# Fitting a nanobody to ribosome-binding factor A

The target is ribosome-binding factor A from a Eubacteriaceae bacterium, and the binder is a nanobody, a single antibody domain with three variable loops, CDR1 to CDR3.

Target sequence: MAHRVDRVNEEIKRELSRLIREEVKDYRLQGRMVSIVKVDSSNDFKIAKVYISVLEGKEARDEVTEALNGAKGYLRRELGKRLKTYHTPQINFVSDDTLEYGIKMNALISELNKKNHDK

Starting design: QVQLVESGGGSVQAGGSLRLSCAASGSTSTFVAMGWYRQAPGKQRELVAAIDLNPNTKYADFVKGRFTISRDNAKNTVYLQMNSLKPEDTAVYYCKAHEPIESGLSDTISYWGQGTQVTVSS

Co-folded model of the target and the binder:
Amino acid sequence: MAHRVDRVNEEIKRELSRLIREEVKDYRLQGRMVSIVKVDSSNDFKIAKVYISVLEGKEARDEVTEALNGAKGYLRRELGKRLKTYHTPQINFVSDDTLEYGIKMNALISELNKKNHDK
Amino acid sequence: QVQLVESGGGSVQAGGSLRLSCAASGSTSTFVAMGWYRQAPGKQRELVAAIDLNPNTKYADFVKGRFTISRDNAKNTVYLQMNSLKPEDTAVYYCKAHEPIESGLSDTISYWGQGTQVTVSS
């Protein structure tokens, strides 16, 4: 149901953001600000696409995406320890500059910002 | 059009403090991330500190707890409190703000400020 998928995606976003900041020590992340913009899980929760933003630009984003995908097995296991769900999806980090993605992500970020105002 | 305007730079003695501000105007959107970079003469521009919407913060190793980044989303403004300044902190400090990828661009949409000079004398 739509509310449950949204909640799971937000939980994944929150926990992966923390894991990437605290646990991933790959040199390609050094000196770079990595943010998760959106998590898009399949309806059966088998796969979650994780869209990232890197403040330093597209080249840095591509490098960071490669590093994170190289660590996705580890990140999935650590995520599974933190999620309170039956199943932890396979994690795919996306470095995608397609036209439709960019437009959708800008709209979504604006919407999430308004919903997820200060604590 | 989006403009980033830095302020708060200047000259200070070693051990002193400065507070940089960067205000974004011309946009109703909230930025995914905002941050500060610095560039000393003959060196590459390097990240100092950044903050996103979660919020998560990132500091360069050389900051060592001396600087604190914060943001005020209502004002579209990011701040850098710089304490215990050292001569090696002398540089032009640039604000950067980052939005999602825009259609047709090879990079994500980013905006840079004009820079503000920070000079730390021994």
């Amino acid at each position: 149901m739509a509310h449950r998928v949204d909640r799971v995606n937000e939980e994944i976003k929150r926990e992966l953001s923390r894991l990437i900041r605290e646990e991933v020590k790959d040199y390609r992340l050094q000196g770079r600000m990595v943010s998760i913009v959106k998590v898009d899980s399949s309806n059966d929760f088998k796969i979650a696409k994780v869209y990232i933003s890197v403040l330093e630009g597209k080249e840095a984003r591509d490098e960071v995406t490669e590093a994170l995908n190289g660590a996705k097995g580890y990140l999935r296991r650590e995520l599974g320890k933190r999620l309170k769900t039956y199943h932890t999806p396979q994690i795919n980090f996306v470095s995608d500059d397609t036209l439709e993605y960019g437009i959708k992500m800008n709209a979504l970020i604006s919407e999430l910002n308004k919903k997820n105002h200060d604590k | 059009q989006v403009q980033l305007v830095e302020s708060g730079g200047g000259s200070v003695q070693a051990g002193g403090s400065l507070r940089l501000s960067c205000a974004a105007s011309g946009s109703t959107s909230t930025f995914v991330a905002m941050g500060w970079y610095r560039q000393a003469p003959g060196k590459q521009r390097e990240l100092v500190a950044a903050i996103d919407l979660n919020p998560n913060t990132k500091y360069a190793d050389f900051v060592k707890g001396r600087f604190t980044i914060s943001r005020d989303n209502a004002k579209n403004t990011v701040y850098l409190q710089m304490n215990s300044l050292k001569p090696e902190d002398t540089a032009v400090y640039y604000c950067k703000a980052h939005e999602p990828i825009e259609s047709g661009l090879s990079d994500t949409i980013s905006y840079w400020g004009q820079g503000t000079q920070v000079t730390v004398s021994s």

All structures and outcomes described here come from computation, and none has been measured. Residues are numbered sequentially along each chain, without an antibody numbering scheme.

The starting design uses both its framework and its loops. Framework Y37 lies against target L55 and E56, hydrogen bonding to the latter, while framework L47 rests on target G31 and R32. CDR2 covers target M33 and S35 and reaches R21 on a helix. From CDR3, K96 and H98 meet target L55, and P100 touches target N106.

Each step makes one mutation in the template, the best design so far, and compares the result with it.

## 1. G35->Y

Binder G35, in CDR1, only grazes target L55. With tyrosine here, predicted affinity is far lower, and the starting design remains the template. The variant has no reliable pose, so its contacts are unknown. Glycine has no side chain, and an aromatic ring probably needs more room than this spot offers.

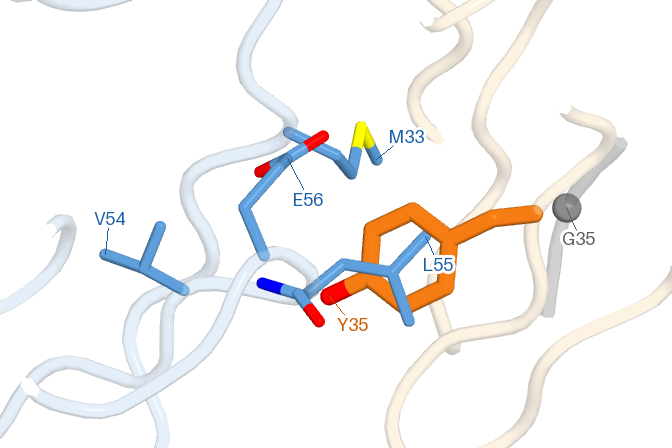
G35->Y overlaid on the template's pose near target M33, V54, L55 and E56, with the old side chain gray, the new one orange and target residues blue. Throughout, dashed lines are the polar contacts of just the one model drawn; the text follows the consensus of the predictions, so the two can differ.

## 2. G35->R

The same glycine beside target L55 becomes arginine, which is long, flexible and charged. The calculation strongly disfavors it, and G35 stays. Again no convincing complex emerges. Two chemically different large residues fare alike, which suggests that bulk is the problem.

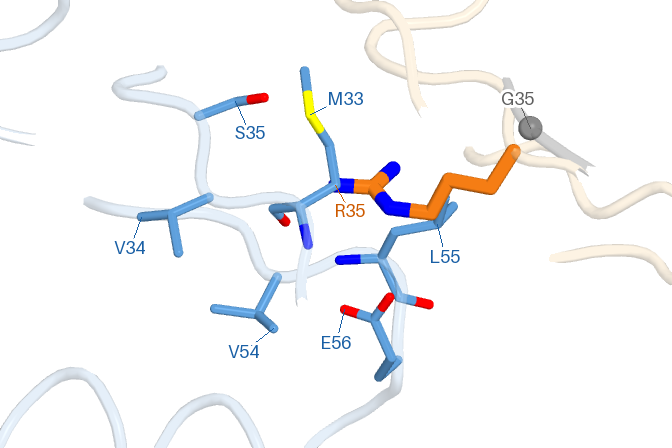
G35->R overlaid on the template's pose near target M33, S35, L55 and E56.

## 3. N54->K

Binder N54, in CDR2, brushes S17 on a target helix. The lysine variant scores far below the template and is dropped. It cannot be placed with confidence, but that helix carries K13 and R14, so repulsion between positive charges is a plausible cause.

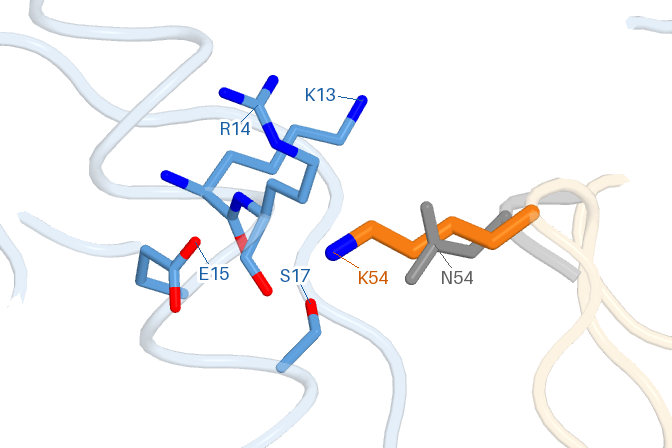
N54->K overlaid on the template's pose near target K13, R14, E15 and S17.

## 4. D52->S

Binder D52, in CDR2, lies against target M33 and S35 and hydrogen bonds to S35. Serine brings a large predicted loss, so D52 is retained. No dependable pose is found. Although serine can hydrogen bond, it is shorter and uncharged, and may be unable to reproduce the carboxylate's hold on the target strand.

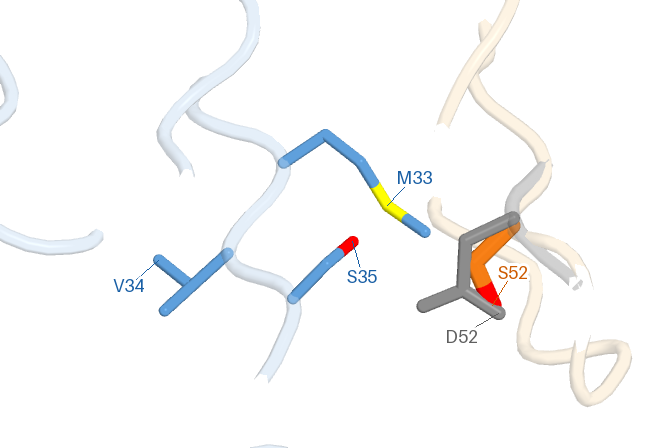
D52->S overlaid on the template's pose near target M33, V34 and S35.

## 5. L53->G

Binder L53, also in CDR2, has no consistent contact with the target. Removing its side chain leaves predicted affinity about the same, and the template stands. Glycine makes no lasting contact either, though binder N56 stops packing against target R21. The leucine seems to contribute little.

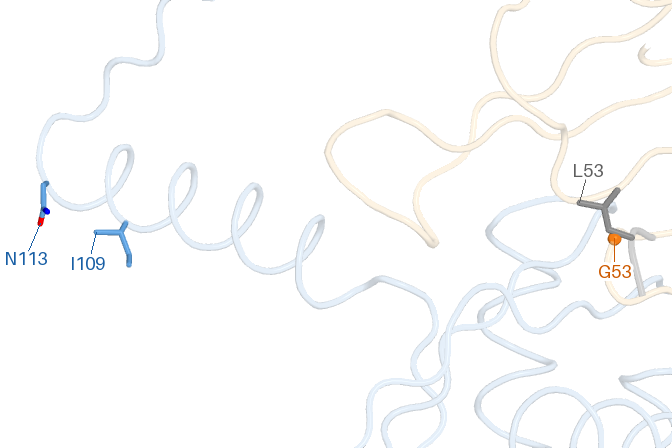
L53->G, shown with target I109 and N113.

## 6. P100->A

Binder P100, in CDR3, rests on target N106. The alanine variant scores level with the template and is not adopted. The binder shifts, and A100 finds no stable partner. Apparently neither proline's rigid ring nor its contact with N106 is essential.

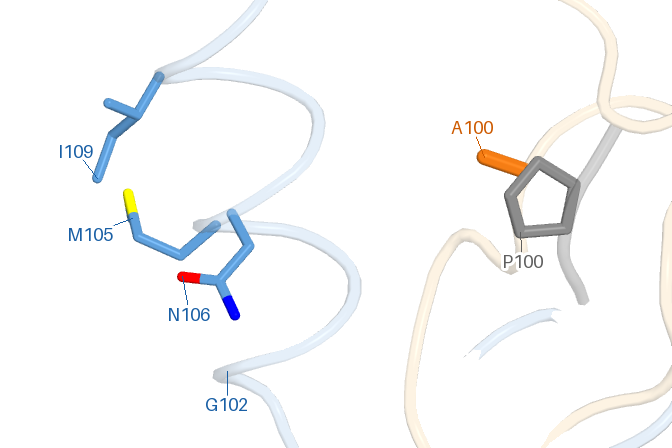
P100->A, shown with target G102, M105, N106 and I109.

## 7. P100->L

The proline against target N106 now becomes leucine. This is a predicted gain, and the variant becomes the template. The pose shifts, with L100 packing on V37 in a target strand. Binder H98 gains a hydrogen bond to the backbone of target L55, while binder D107 comes close to the like-charged target D96. Leucine may reach a hydrophobic surface that alanine cannot, though the repositioning could matter as much as that contact.

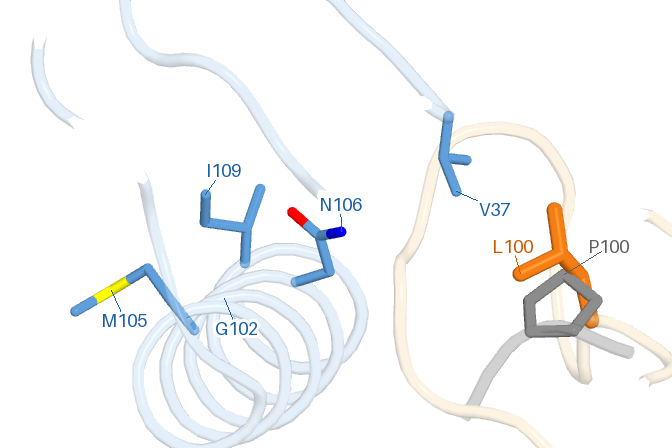
P100->L, shown with target V37, G102, M105, N106 and I109.

## 8. A33->G

Binder A33, in CDR1, lightly touches target S35 and L55. The glycine variant is expected to be a weaker binder, so alanine stays. G33 keeps only a faint contact with L55. The methyl group may fill a small gap, or glycine may make the loop too flexible.

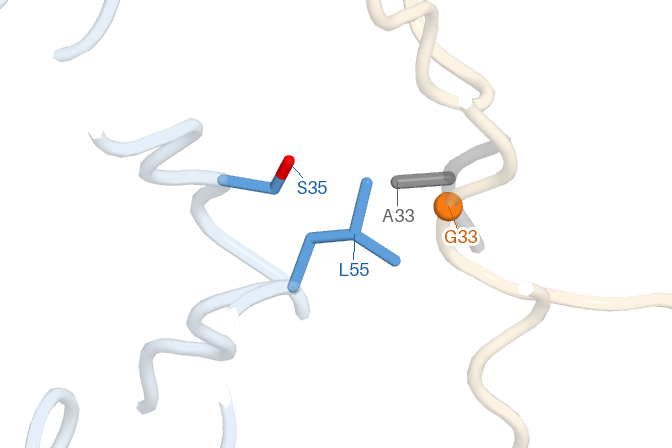
A33->G, shown with target S35 and L55.

## 9. N54->D

In the current template, binder N54 skims target K13 and S17. With aspartate, predicted affinity is higher, and the mutation is carried forward alongside L100. D54 itself only brushes S17, while binder I101 gains packing on target I103. Aspartate is about the size of asparagine but negative, so attraction to the helix's positive residues is a likely reason. That also fits the loss with lysine in step 3.

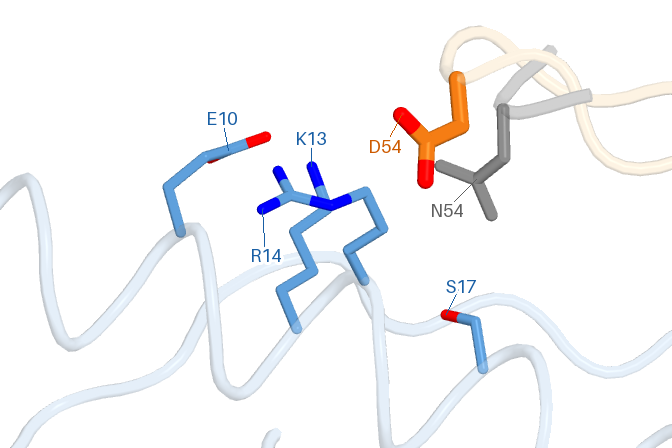
N54->D, shown with target E10, K13, R14 and S17.

## 10. L100->V

In this template's model, binder L100 has no persistent target contact, despite meeting V37 earlier. Valine is disfavored by the calculation, and leucine is kept. V100 makes no steady contact, the pose moves, and binder I101 loses target I103. Direct contacts at position 100 do not explain the result; leucine's length or shape may help position CDR3.

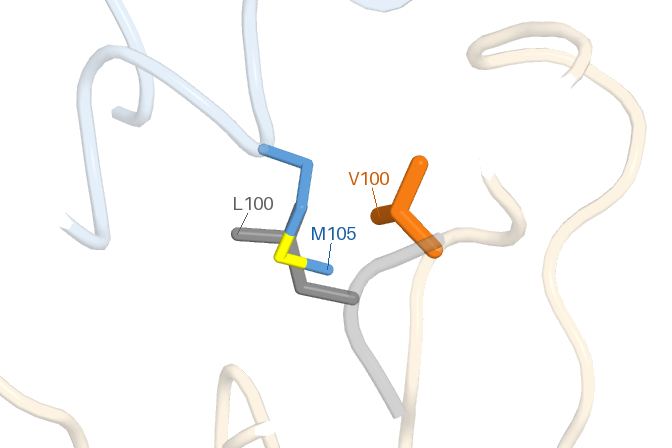
L100->V near target M105, with the previous binder overlaid on the new pose.

## 11. D107->E

Binder D107, in CDR3, just reaches target L99. Lengthening it to glutamate gives a predicted loss, and the template is unchanged. E107 packs on L99 and binder K58 gains contact with target G31, but binder I101 leaves target I103. The added contacts do not translate into an advantage, perhaps because the longer side chain disturbs the loop while keeping a negative charge near target D96.

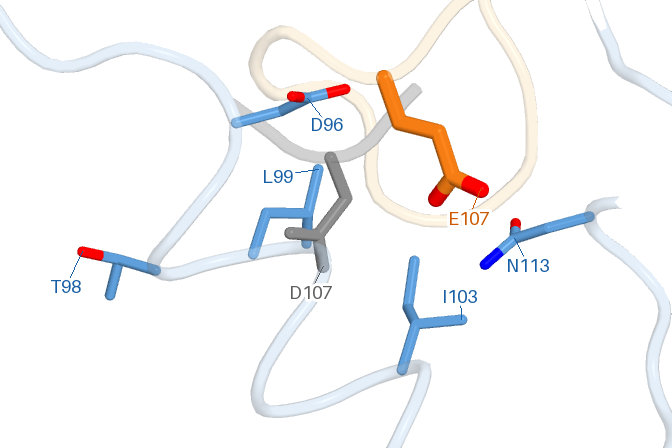
D107->E, shown with target D96, T98, L99, I103 and N113.

## 12. K96->Y

Binder K96, in CDR3, packs against target L55 and hydrogen bonds to its backbone. The tyrosine variant is expected to be a much weaker binder and is set aside. Its placement is too uncertain to read contacts from. A rigid ring probably cannot copy lysine, whose slim chain can lie along the leucine while its amine reaches the backbone.

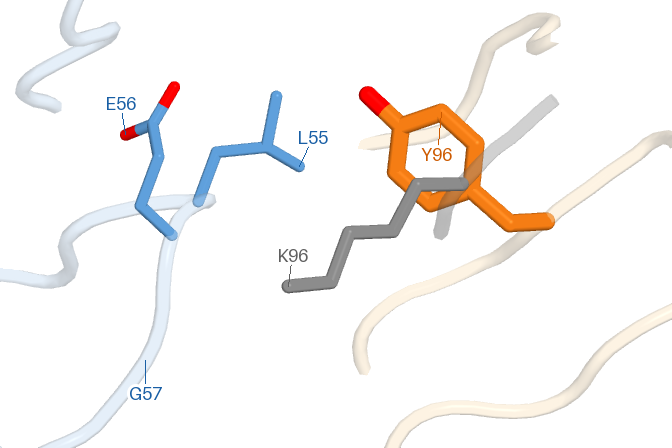
K96->Y, shown with target L55, E56 and G57.

## 13. H98->N

Binder H98, in CDR3, also packs on target L55 and hydrogen bonds to its backbone. Asparagine scores above the template and joins D54 and L100 in the new one. N98 keeps both interactions and adds a hydrogen bond to the backbone of target V54. Elsewhere, binder K58 gains target G31 and binder I101 loses target I103, so that last contact is evidently dispensable. The compact amide, able to donate and accept hydrogen bonds, likely matches this stretch of backbone better than histidine's ring.

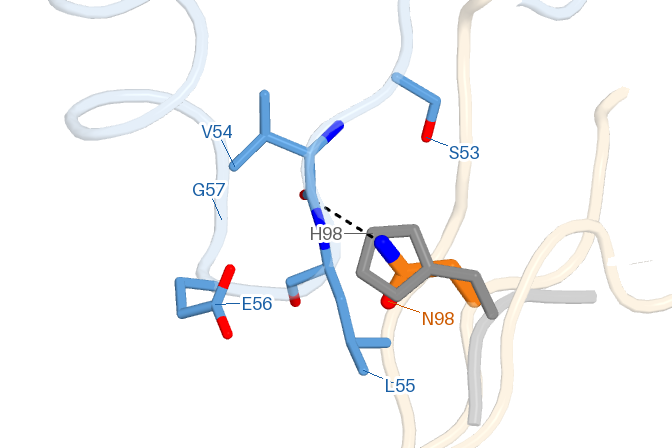
H98->N, shown with target S53, V54, L55, E56 and G57.

## 14. L105->Y

Binder L105, in CDR3, sits against target L99. Tyrosine makes no appreciable difference to predicted affinity, and leucine remains. Y105 touches both L99 and target Y51, but binder S106 loses its own contact with Y51. The ring seems merely to take over from its neighbour.

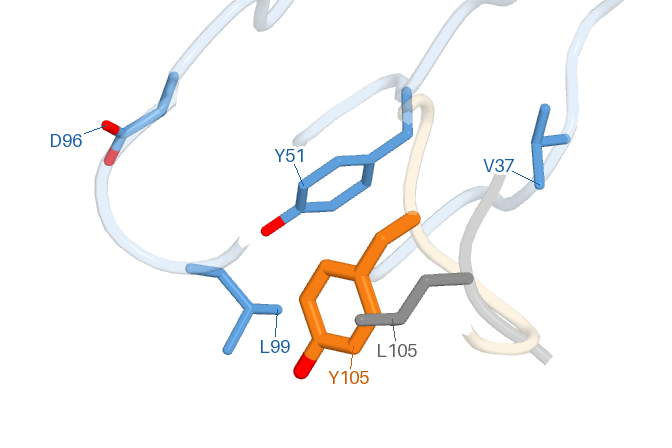
L105->Y, shown with target V37, Y51, D96 and L99.

## 15. N56->E

Binder N56, in CDR2, hydrogen bonds to target R21 and packs against it. Glutamate scores below the template and is not kept. E56 does form a salt bridge with R21, replacing the earlier interactions. An exposed ion pair may not repay the cost of stripping water from its charges, and the shorter asparagine may simply fit better.

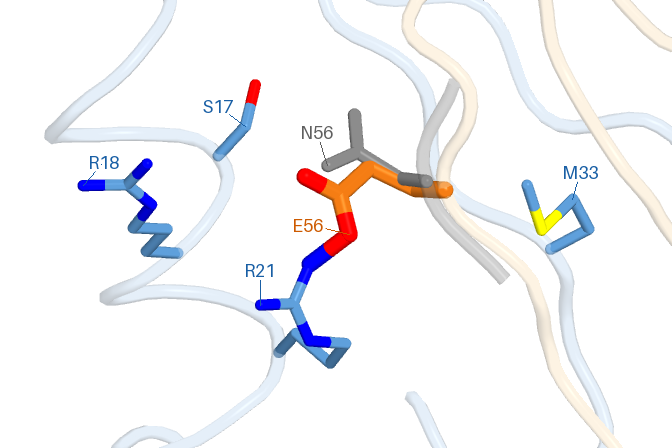
N56->E, shown with target S17, R18, R21 and M33.

## 16. K58->N

Binder K58, in CDR2, lies along the target loop at G31, R32 and M33. The calculation shows no clear preference between lysine and asparagine, so the template holds. N58 trades that packing for a hydrogen bond to the backbone of R32, and binder D107 is no longer close to target D96. These changes appear to balance out.

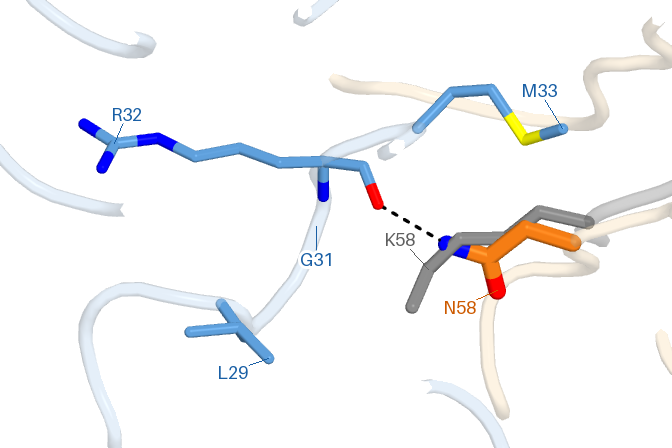
K58->N, shown with target L29, G31, R32 and M33.

## 17. K58->Y

The same lysine, spanning target G31 to M33, becomes tyrosine. Predicted affinity is essentially unchanged, and K58 stays. Y58 packs only on G31. With charged, small polar and aromatic residues performing similarly, this position seems tolerant.

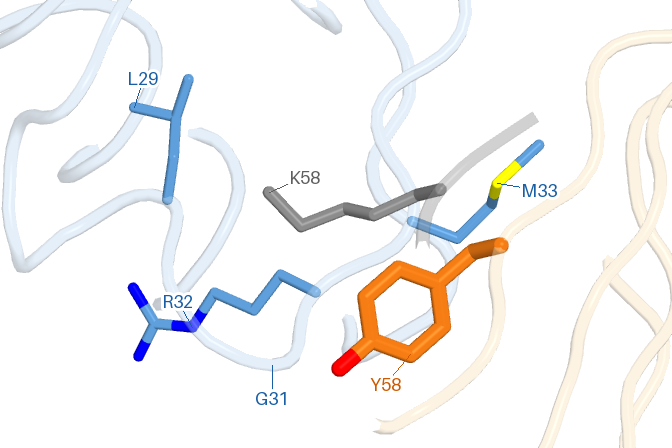
K58->Y, shown with target L29, G31, R32 and M33.

## 18. D52->Y

Binder D52 still contacts target M33 and hydrogen bonds to S35. Tyrosine causes a large predicted loss and is discarded. As with serine, no trustworthy pose results. Since both a smaller and a larger neutral residue do badly, the site probably depends on aspartate's particular reach, its charge, or both.

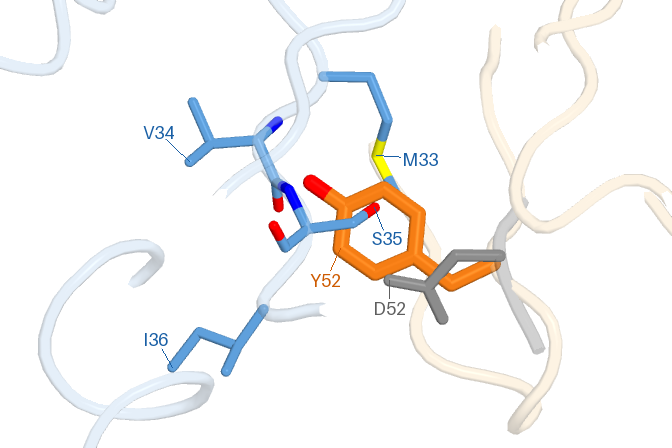
D52->Y overlaid on the template's pose near target M33, V34, S35 and I36.

## The resulting design

The best design overall is the template from step 13, carrying N54->D, H98->N and P100->L. It scores far above the start, although its modelled interface is only moderately confident.

Final sequence: QVQLVESGGGSVQAGGSLRLSCAASGSTSTFVAMGWYRQAPGKQRELVAAIDLDPNTKYADFVKGRFTISRDNAKNTVYLQMNSLKPEDTAVYYCKANELIESGLSDTISYWGQGTQVTVSS

In this model, binder D54 forms a salt bridge with target K13, supporting the charge argument of step 9, and L100 packs on target V37. Binder D107 pairs with target R61 but also lies near the negative D96 and E100.

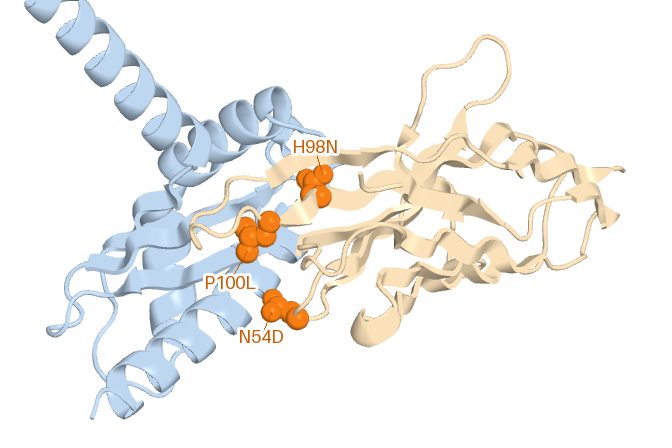
The whole final complex, with the target pale blue, the binder pale orange and side chains that differ from the start as orange spheres.

## What this target wants

The predictions favor a close fit at two patches. Around target V54 and L55, they favor lysine at binder position 96 and asparagine at 98, both hydrogen bonding to backbone, with glycine at 35 and alanine at 33. At target M33 and S35, they favor aspartate at binder position 52. Framework Y37 and L47, and A50 in CDR2, also contact these patches, but their importance is untested.

Along the helix bearing target K13 and R21, the calculation prefers a negative residue at binder position 54 and neutral asparagine at 56. In CDR3 it prefers leucine at 100, near target V37, and aspartate over glutamate at 107. Binder positions 53, 58 and 105 tolerate the replacements tried, without benefit.

The changes to avoid, by these predictions, are bulk at binder position 35, lysine at 54, tyrosine at 96 and loss of D52. An extra contact or salt bridge does not by itself mean higher predicted affinity.